This site asks a small helical protein to satisfy two kinds of surface at once. Exposed aromatic and aliphatic side chains are best covered by other greasy groups, away from water. Close beside them lie lysines and arginines, which need water or an opposite charge, and a few acids that complicate the pairing.

The target is 5-formyltetrahydrofolate cyclo-ligase from Pedobacter, an ATP-using enzyme of folate metabolism; the sequence shown may be one domain of it. The binder is a 65-residue minibinder. Structures and outcomes alike are computed, not measured: each effect comes from comparing how a structure prediction model rates the interfaces. Whether any design really binds is unknown.

Target sequence: MKKSALRKQANLLRAQLDAEAIQSLSNQLLTQFSRLNFNGVKVLHIFLPIQEKNEPDTFLLIEWLRAHHPDIKIIVPKSDFSTFLMTHHVLGDHKELQKNAFNILEPQQGEEHKGDIDMVILPLLAFDSRGYRAGYGKGFYDRFLQGMDTLKVGLSLFDVSENIEDVNEHDLKLDLCITPGKLYDFRLPEA
Starting binder sequence: DKAVEFLEEMKKEMEPEDAELIEKLIDAYKAGDKEETKRLAREAYDRLGGDADMRMALAAIVESL

Computed backbone of the complex, before any changes:
Amino acid sequence: MKKSALRKQANLLRAQLDAEAIQSLSNQLLTQFSRLNFNGVKVLHIFLPIQEKNEPDTFLLIEWLRAHHPDIKIIVPKSDFSTFLMTHHVLGDHKELQKNAFNILEPQQGEEHKGDIDMVILPLLAFDSRGYRAGYGKGFYDRFLQGMDTLKVGLSLFDVSENIEDVNEHDLKLDLCITPGKLYDFRLPEA
Amino acid sequence: DKAVEFLEEMKKEMEPEDAELIEKLIDAYKAGDKEETKRLAREAYDRLGGDADMRMALAAIVESL
């Protein structure tokens, strides 16, 4: 299937989810997330959820990280409209997040992080068995992660989709993807 | 213009009706029509904003006005 068709299918499925379903799926995602190996992870980047778009509740993951791995620095995205690039900001103990024009939560006071990032939790609508997302090529995440040595972990409400027919050479490939029922590892060679 | 370049790249991977909406948004932005740009950006957000890169792009355009 083409990326556009997969995105359309994923959006239709997400629109059918109510708040209880999102919470249930998000708790299942947390269970899978809690089984990852965090050894050597000092800086972790994670997106904040847009509730109106029925995204996974990544605040559950953030709360779990703070309880079980308090030494991990948690950084969150902010769009820079002058450069059309993503900047990354430390998520503090106090909630200083504000919604922008499109209900995207952004840090107001967090220190910008410019160093290495050990793990990135990426949003997606759909992914295939090779680890490609059904996104828009050369987007903020593709530009952010180009050439970066970091563990790329997708977070998906839905299981693996059909292969994406229109992958281009600049599309980001995930290392792992977490679903409610299963962890996919795209780094493992086939037997 | 970085905003226009960004939207033109994303448009290449859209269904025709969505690409038409984004083309209208580009035209309004290039014309300096701030109110029409905001209106079309809202419509694009409602239709396409389930994708994180798309909604970040739309927010950046509106914030730049």

In the starting model, binder helix 1 lays A3, F6 and M10 along the target's F84, F140 and Y136, and near its end E13 forms a salt bridge with the target's K3. Helix 3 sets Y45 against K53 and F102. Helix 4 places M56, A60 and V62 on a greasy patch that includes F81, F84, M86, F102 and F140. This design is the first incumbent.

## Round 1: E9->D, Y45->F

This round swaps E9->D in helix 1 and Y45->F in helix 3. The variant's affinity for the target is predicted to be maintained, so the incumbent stays. E9 only grazes the target's K138, while D9 rests against it and adds a salt bridge with R143. F45 still lies on K53 and F102 but, without the hydroxyl, loses the side chain's hydrogen bond to the backbone of F102. Perhaps the new charge pair offsets that loss.

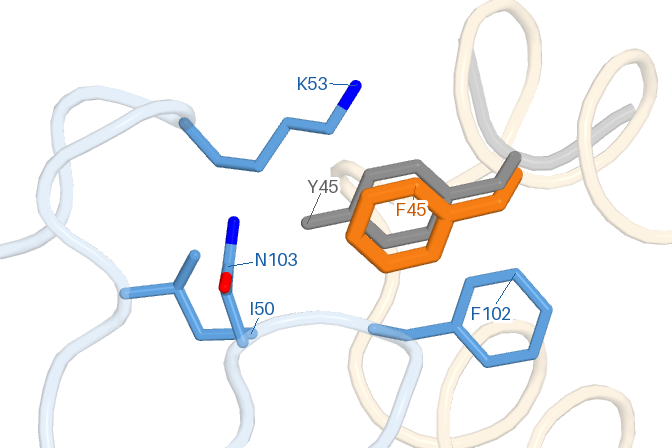
Close-up of Y45->F with target residues I50, K53, F102 and N103; the old side chain is gray, the new one orange and the target blue. In every panel, a dashed line is a polar contact in that particular model; only those that persist from model to model count as bonds in the text.

## Round 2: A3->V, M10->F

Both swaps, A3->V and M10->F, sit in helix 1. By prediction they make a tighter binder than the incumbent, and the pair is carried forward. V3 keeps A3's place against the target's F84. F10 stays on Y136, as M10 did, and also reaches G139. A likely reason is that a fuller aliphatic group and an aromatic ring cover this greasy surface better, though the two swaps are not separated.

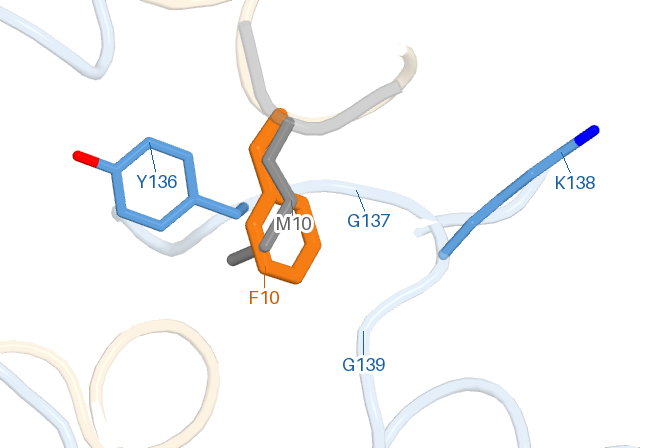
Close-up of M10->F with target residues Y136, G137, K138 and G139.

## Round 3: F10->S, M14->K, Y45->R

The swaps are F10->S in helix 1, M14->K in the loop after it, and Y45->R in helix 3. With them installed, the binder is predicted to prove far inferior, and the incumbent stays. F10 and M14 both cover the target's Y136; Y45 lies on K53 and F102 and hydrogen-bonds to E52. The model cannot place the variant reliably, so its new contacts are unreadable. Probably polar and charged groups make poor replacements for greasy and aromatic cover.

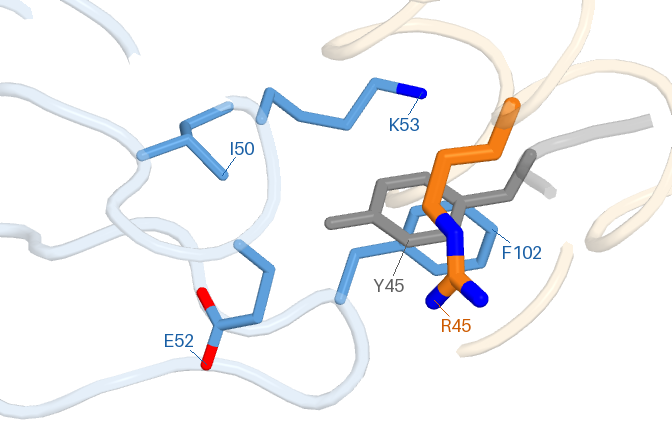
Close-up of Y45->R with target residues I50, E52, K53 and F102.

## Round 4: L48->P, D51->Y, A57->L

Here L48->P falls in helix 3, D51->Y in the following loop and A57->L in helix 4. The variant's affinity is predicted to decrease greatly; the incumbent stays. D51 rests on the target's Y136, which L48 merely grazes, and A57 skims F140. Again no dependable pose emerges. Proline tends to disrupt helices, so P48 is a natural suspect, but nothing here isolates it.

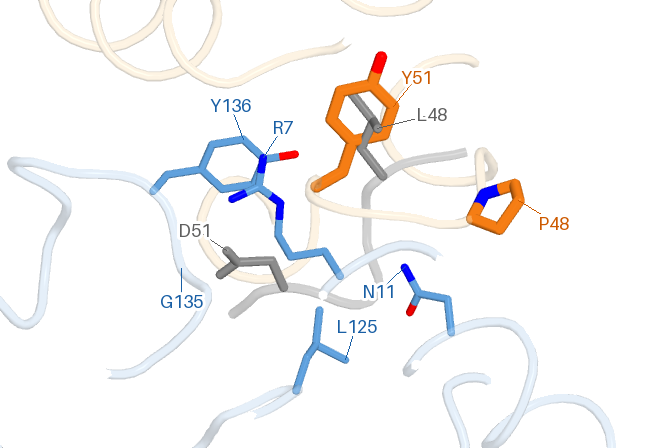
Close-up of D51->Y and L48->P, the variant laid onto the earlier design's pose, with target residues R7, N11, L125, G135 and Y136.

## Round 5: E13->H, Y45->K

This round pairs E13->H in helix 1 with Y45->K in helix 3. The predicted result is a far looser binder than the incumbent, which is kept. E13 forms a salt bridge with the target's K3, and its side chain hydrogen-bonds to N168 and the backbone of G137, despite the nearby acids D166 and D171. The variant's pose is unreliable. The likely cost is charge: an acid leaves K3, and a lysine arrives beside K53.

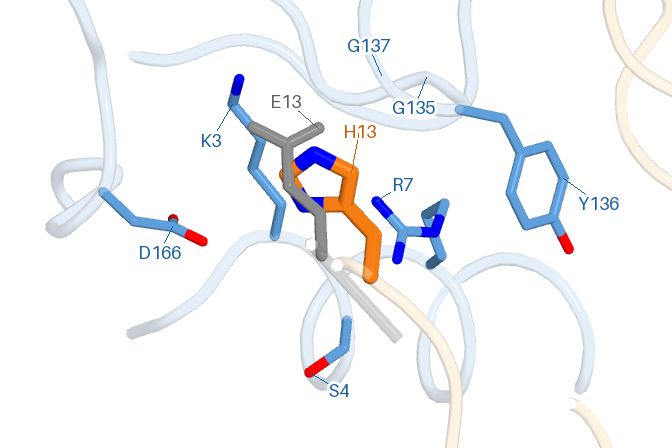
Close-up of E13->H with target residues K3, S4, R7, G135, Y136, G137 and D166.

## Round 6: E5->P, M54->A, A59->N

The swaps are E5->P in helix 1 and M54->A and A59->N in helix 4. With these installed, the binder is predicted to prove inferior, and the incumbent remains. N59 gains hydrogen bonds to the target's S79 and N100, where A59 made only slight contact. A54 still touches Y136, but with a smaller side chain than M54. P5 loses E5's faint contact with R143. The new hydrogen bonds evidently don't compensate; lost greasy cover at 54 may contribute, but the swaps came together.

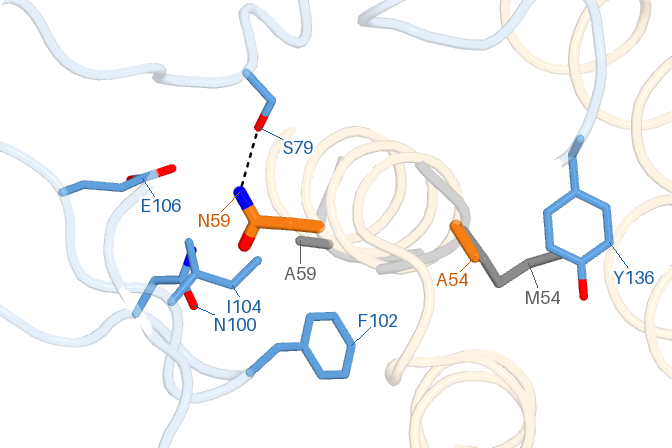
Close-up of A59->N and M54->A with target residues S79, N100, F102, I104, E106 and Y136.

## Round 7: E13->R, Y45->G, D46->P

This round swaps E13->R in helix 1, and Y45->G and D46->P in helix 3. The variant's affinity is predicted to decrease sharply, so the incumbent holds. E13 had its salt bridge with the target's K3, Y45 its ring against F102, and D46 a glancing contact with K53. No trustworthy pose replaces them. R13 would bring positive charge to a region already holding K3 and R7, probably a repulsive arrangement, while G45 has no side chain to cover F102.

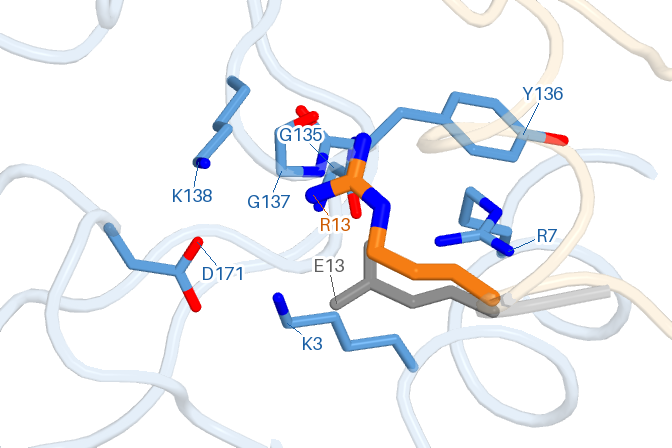
Close-up of E13->R, the variant laid onto the earlier design's pose, with target residues K3, R7, G135, Y136, G137, K138 and D171.

## Round 8: A41->M, L48->M, A59->S

The swaps are A41->M and L48->M in helix 3 and A59->S in helix 4. Together they are predicted to make a far looser binder than the incumbent, which stays. Yet each new side chain gains something: M41 rests on the target's F102, M48 on Y136, and S59 hydrogen-bonds to N100. Elsewhere, E13 loses its hydrogen bond to the backbone of G137 and its close packing with K3. These shifts do not clearly explain so large a drop.

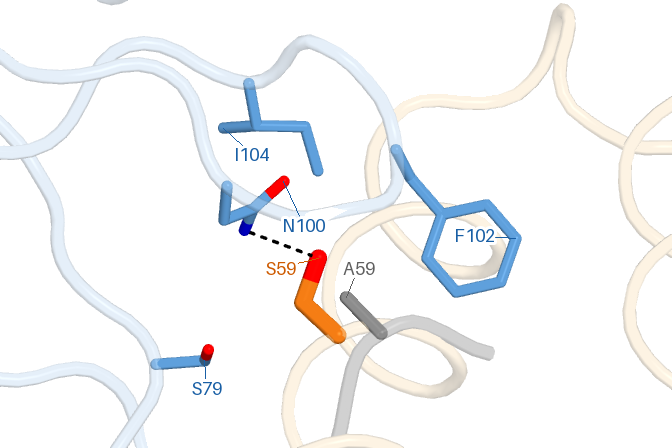
Close-up of A59->S with target residues S79, N100, F102 and I104.

## Round 9: E5->Y, E9->Q

Both swaps, E5->Y and E9->Q, lie in helix 1. With them installed, the binder is expected to prove equivalent, and the incumbent is retained. Y5 gains a hydrogen bond to the target's K138, whereas Q9 only skims that lysine, on which E9 rested. F6 also loses its contacts with G139 and F140. The gain and the losses may roughly cancel.

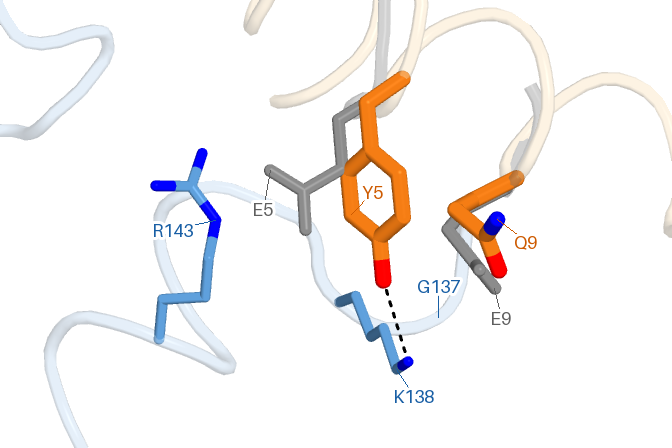
Close-up of E9->Q and E5->Y with target residues G137, K138 and R143.

## Round 10: D1->S, A60->I

This round swaps D1->S at the start of the chain and A60->I in helix 4. The variant's affinity for the target is predicted to increase, and it becomes the incumbent. Residue 1 has no lasting contact with the target before or after. A60 touches F81 and F84; I60 keeps both and extends to S79 and F140. The contacts point to isoleucine's larger greasy surface as the likely reason, though D1->S was not tested apart.

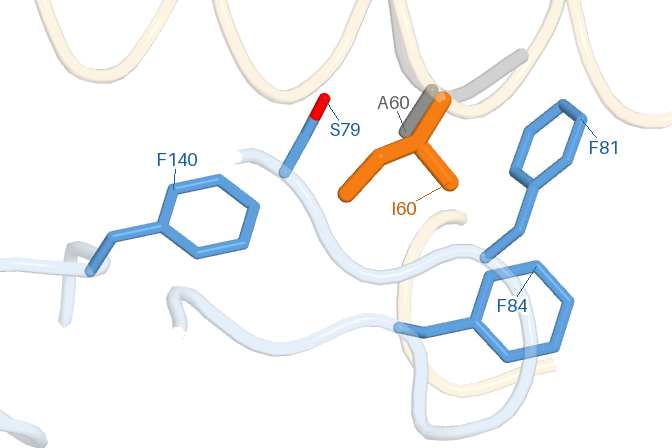
Close-up of A60->I with target residues S79, F81, F84 and F140.

## Round 11: Y45->K, D51->G

Y45->K is in helix 3 and D51->G in the loop that follows. The pair likely makes a far looser binder than the incumbent, by prediction, so neither swap is kept. Y45 supplies a ring against the target's F102 and hydrogen bonds to E52 and the backbone of F102; D51 rests on Y136. The variant has no reliable pose. Lysine lacks the ring and adds positive charge near K53, a plausible part of the problem.

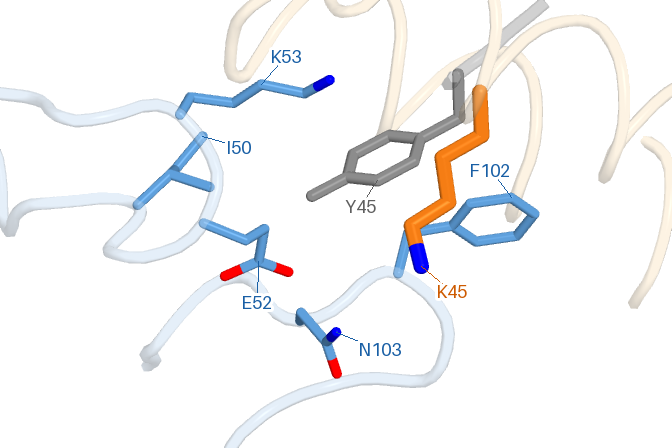
Close-up of Y45->K with target residues I50, E52, K53, F102 and N103.

## Round 12: E9->K, E13->L

Two acids of helix 1 change: E9->K and E13->L. With both installed, the binder is predicted to prove far inferior, and the incumbent stays. E9 rests on the target's K138, and E13 forms its salt bridge with K3. The new pose cannot be trusted. Like charge near K138 and an uncharged leucine near K3 both look unfavorable, but their shares are unknown.

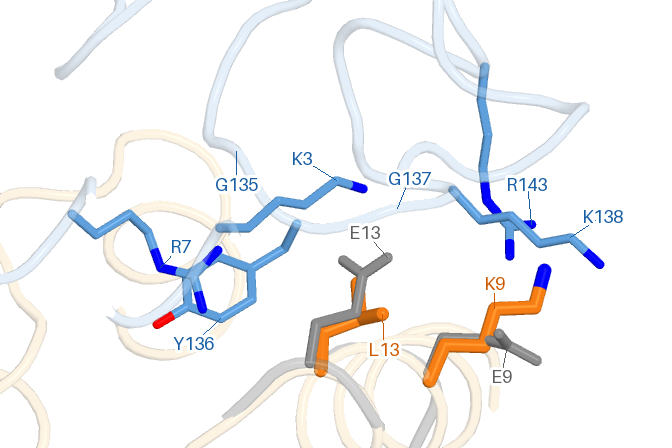
Close-up of E13->L and E9->K, the variant laid onto the earlier design's pose, with target residues K3, R7, G135, Y136, G137, K138 and R143.

## Round 13: E15->D, D51->Y

Both swaps, E15->D and D51->Y, fall in loops. The variant's affinity is predicted to decrease, leaving the incumbent in place. D15 trades E15's hydrogen bond to the target's S4 for a salt bridge with K8, and binder D18 gains one with K8 too. Y51 stays on Y136 and adds L125. On contacts alone this should look good, so they do not explain the decline.

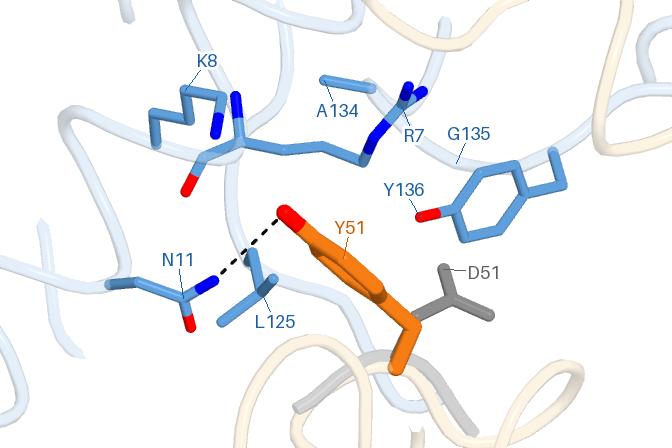
Close-up of D51->Y with target residues R7, K8, N11, L125, A134, G135 and Y136.

## Round 14: F6->I, E15->D, R55->T

The swaps are F6->I in helix 1, E15->D in the loop and R55->T in helix 4. They are predicted to make a tighter binder than the incumbent, and all are carried forward. I6 keeps the target's F140 and R143 but gives up K138 and G139. D15 hydrogen-bonds to S4 and forms a salt bridge with K8. T55 loses R55's salt bridge with E55 but rests on I50 and I104. Acid near K8 plausibly helps; the swaps' separate effects remain unknown.

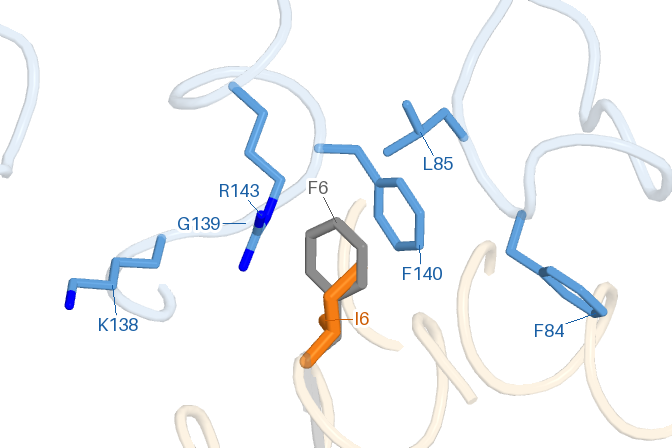
Close-up of F6->I with target residues F84, L85, K138, G139, F140 and R143.

## Round 15: E13->S, T55->F

This round swaps E13->S in helix 1 and T55->F in helix 4. With them installed, the binder is predicted to prove inferior, so the incumbent stays. S13 hydrogen-bonds to the target's R7 and the backbone of Y136, but E13's salt bridge with K3 is gone. F55 keeps I50 and exchanges I104 for K53. Losing the negative charge beside K3 is a likely cost, though F55 may share the blame.

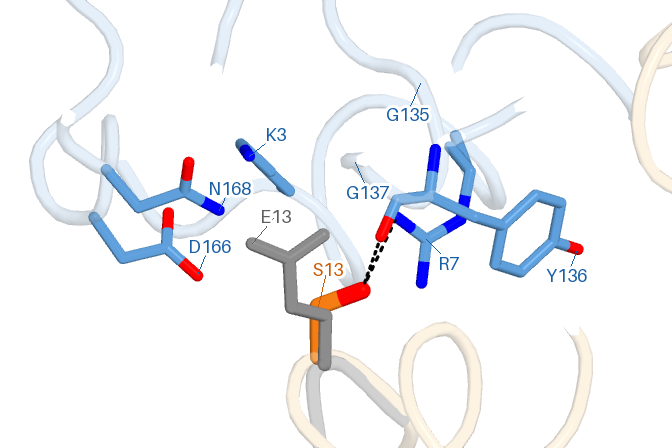
Close-up of E13->S with target residues K3, R7, G135, Y136, G137, D166 and N168.

## Round 16: D46->E, L58->M

D46->E is in helix 3 and L58->M in helix 4. The variant's affinity is predicted to be maintained, and the incumbent stays. E46 keeps the backbone hydrogen bond to the target's K53, and M58 still lies on F102, as L58 did. Each swap preserves the character of its side chain, which probably explains the small effect.

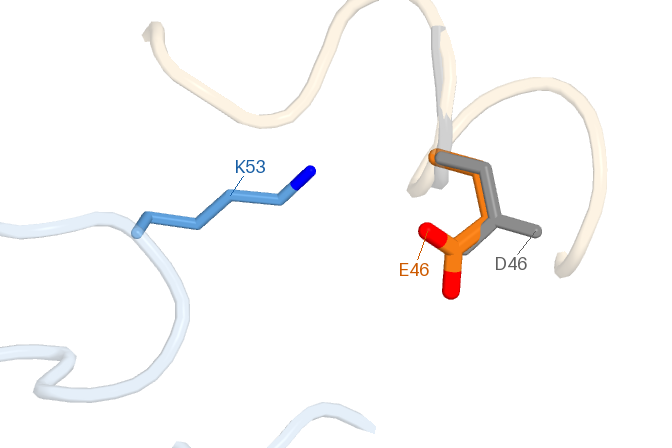
Close-up of D46->E with target residue K53.

## Round 17: V3->L, E17->K

V3->L is in helix 1 and E17->K in helix 2. The pair likely makes the binder neither tighter nor looser than the incumbent, by prediction, so the incumbent stays. L3 rests on the target's F84 just as V3 does, and residue 17 has no steady contact with either side chain. One greasy group for another, plus a change away from the interface, plausibly leaves little to gain or lose.

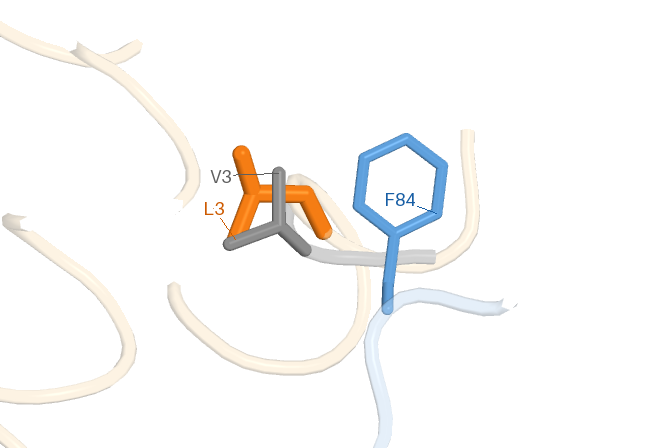
Close-up of V3->L with target residue F84.

## The design that stands

The best design overall is the one from round 14. It is predicted to bind far better than the starting design, from which it differs by D1->S, A3->V, F6->I, M10->F, E15->D, R55->T and A60->I.

Final binder sequence: SKVVEILEEFKKEMDPEDAELIEKLIDAYKAGDKEETKRLAREAYDRLGGDADMTMALAIIVESL

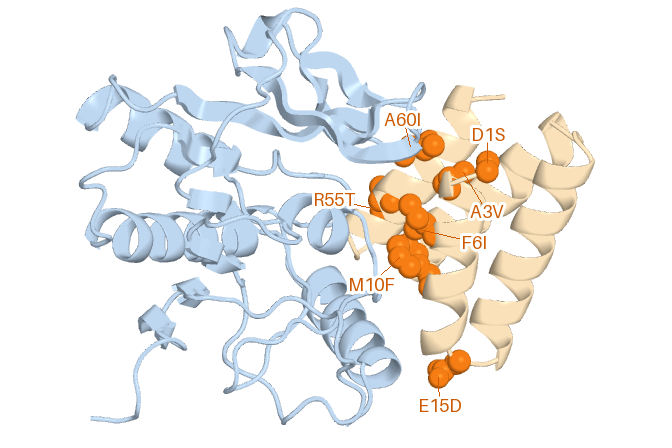
The whole final complex, target pale blue and binder pale orange, with the side chains that differ from the start as orange spheres.

## What this target wants from a binder

The predictions favor greasy cover along helices 1 and 4. V3 or L3 suits the target's F84, F10 and M14 suit Y136, and I60 spans F81, F84 and F140. The improvements at 3, 10 and 60 came in pairs, so the credit is shared.

They also favor an acid at 13, beside K3. Histidine, arginine, leucine and serine all appear there in weaker variants, always with other swaps. Position 45 favors an aromatic ring on F102: phenylalanine is tolerated alongside E9->D, while arginine, lysine and glycine appear only in much weaker combinations. Near K8, D15 occurs in one weaker variant and one stronger one, so it seems to depend on its company.

What to avoid follows with similar caution. Added positive charge near K3, K53 or K138 accompanies large predicted losses, as does proline within helix 3. D51 is best left alone, since tyrosine and glycine there appear only in weaker variants, as do asparagine and serine at 59. Finally, extra contacts do not guarantee a stronger prediction: rounds 8 and 13 gain several and still fall behind.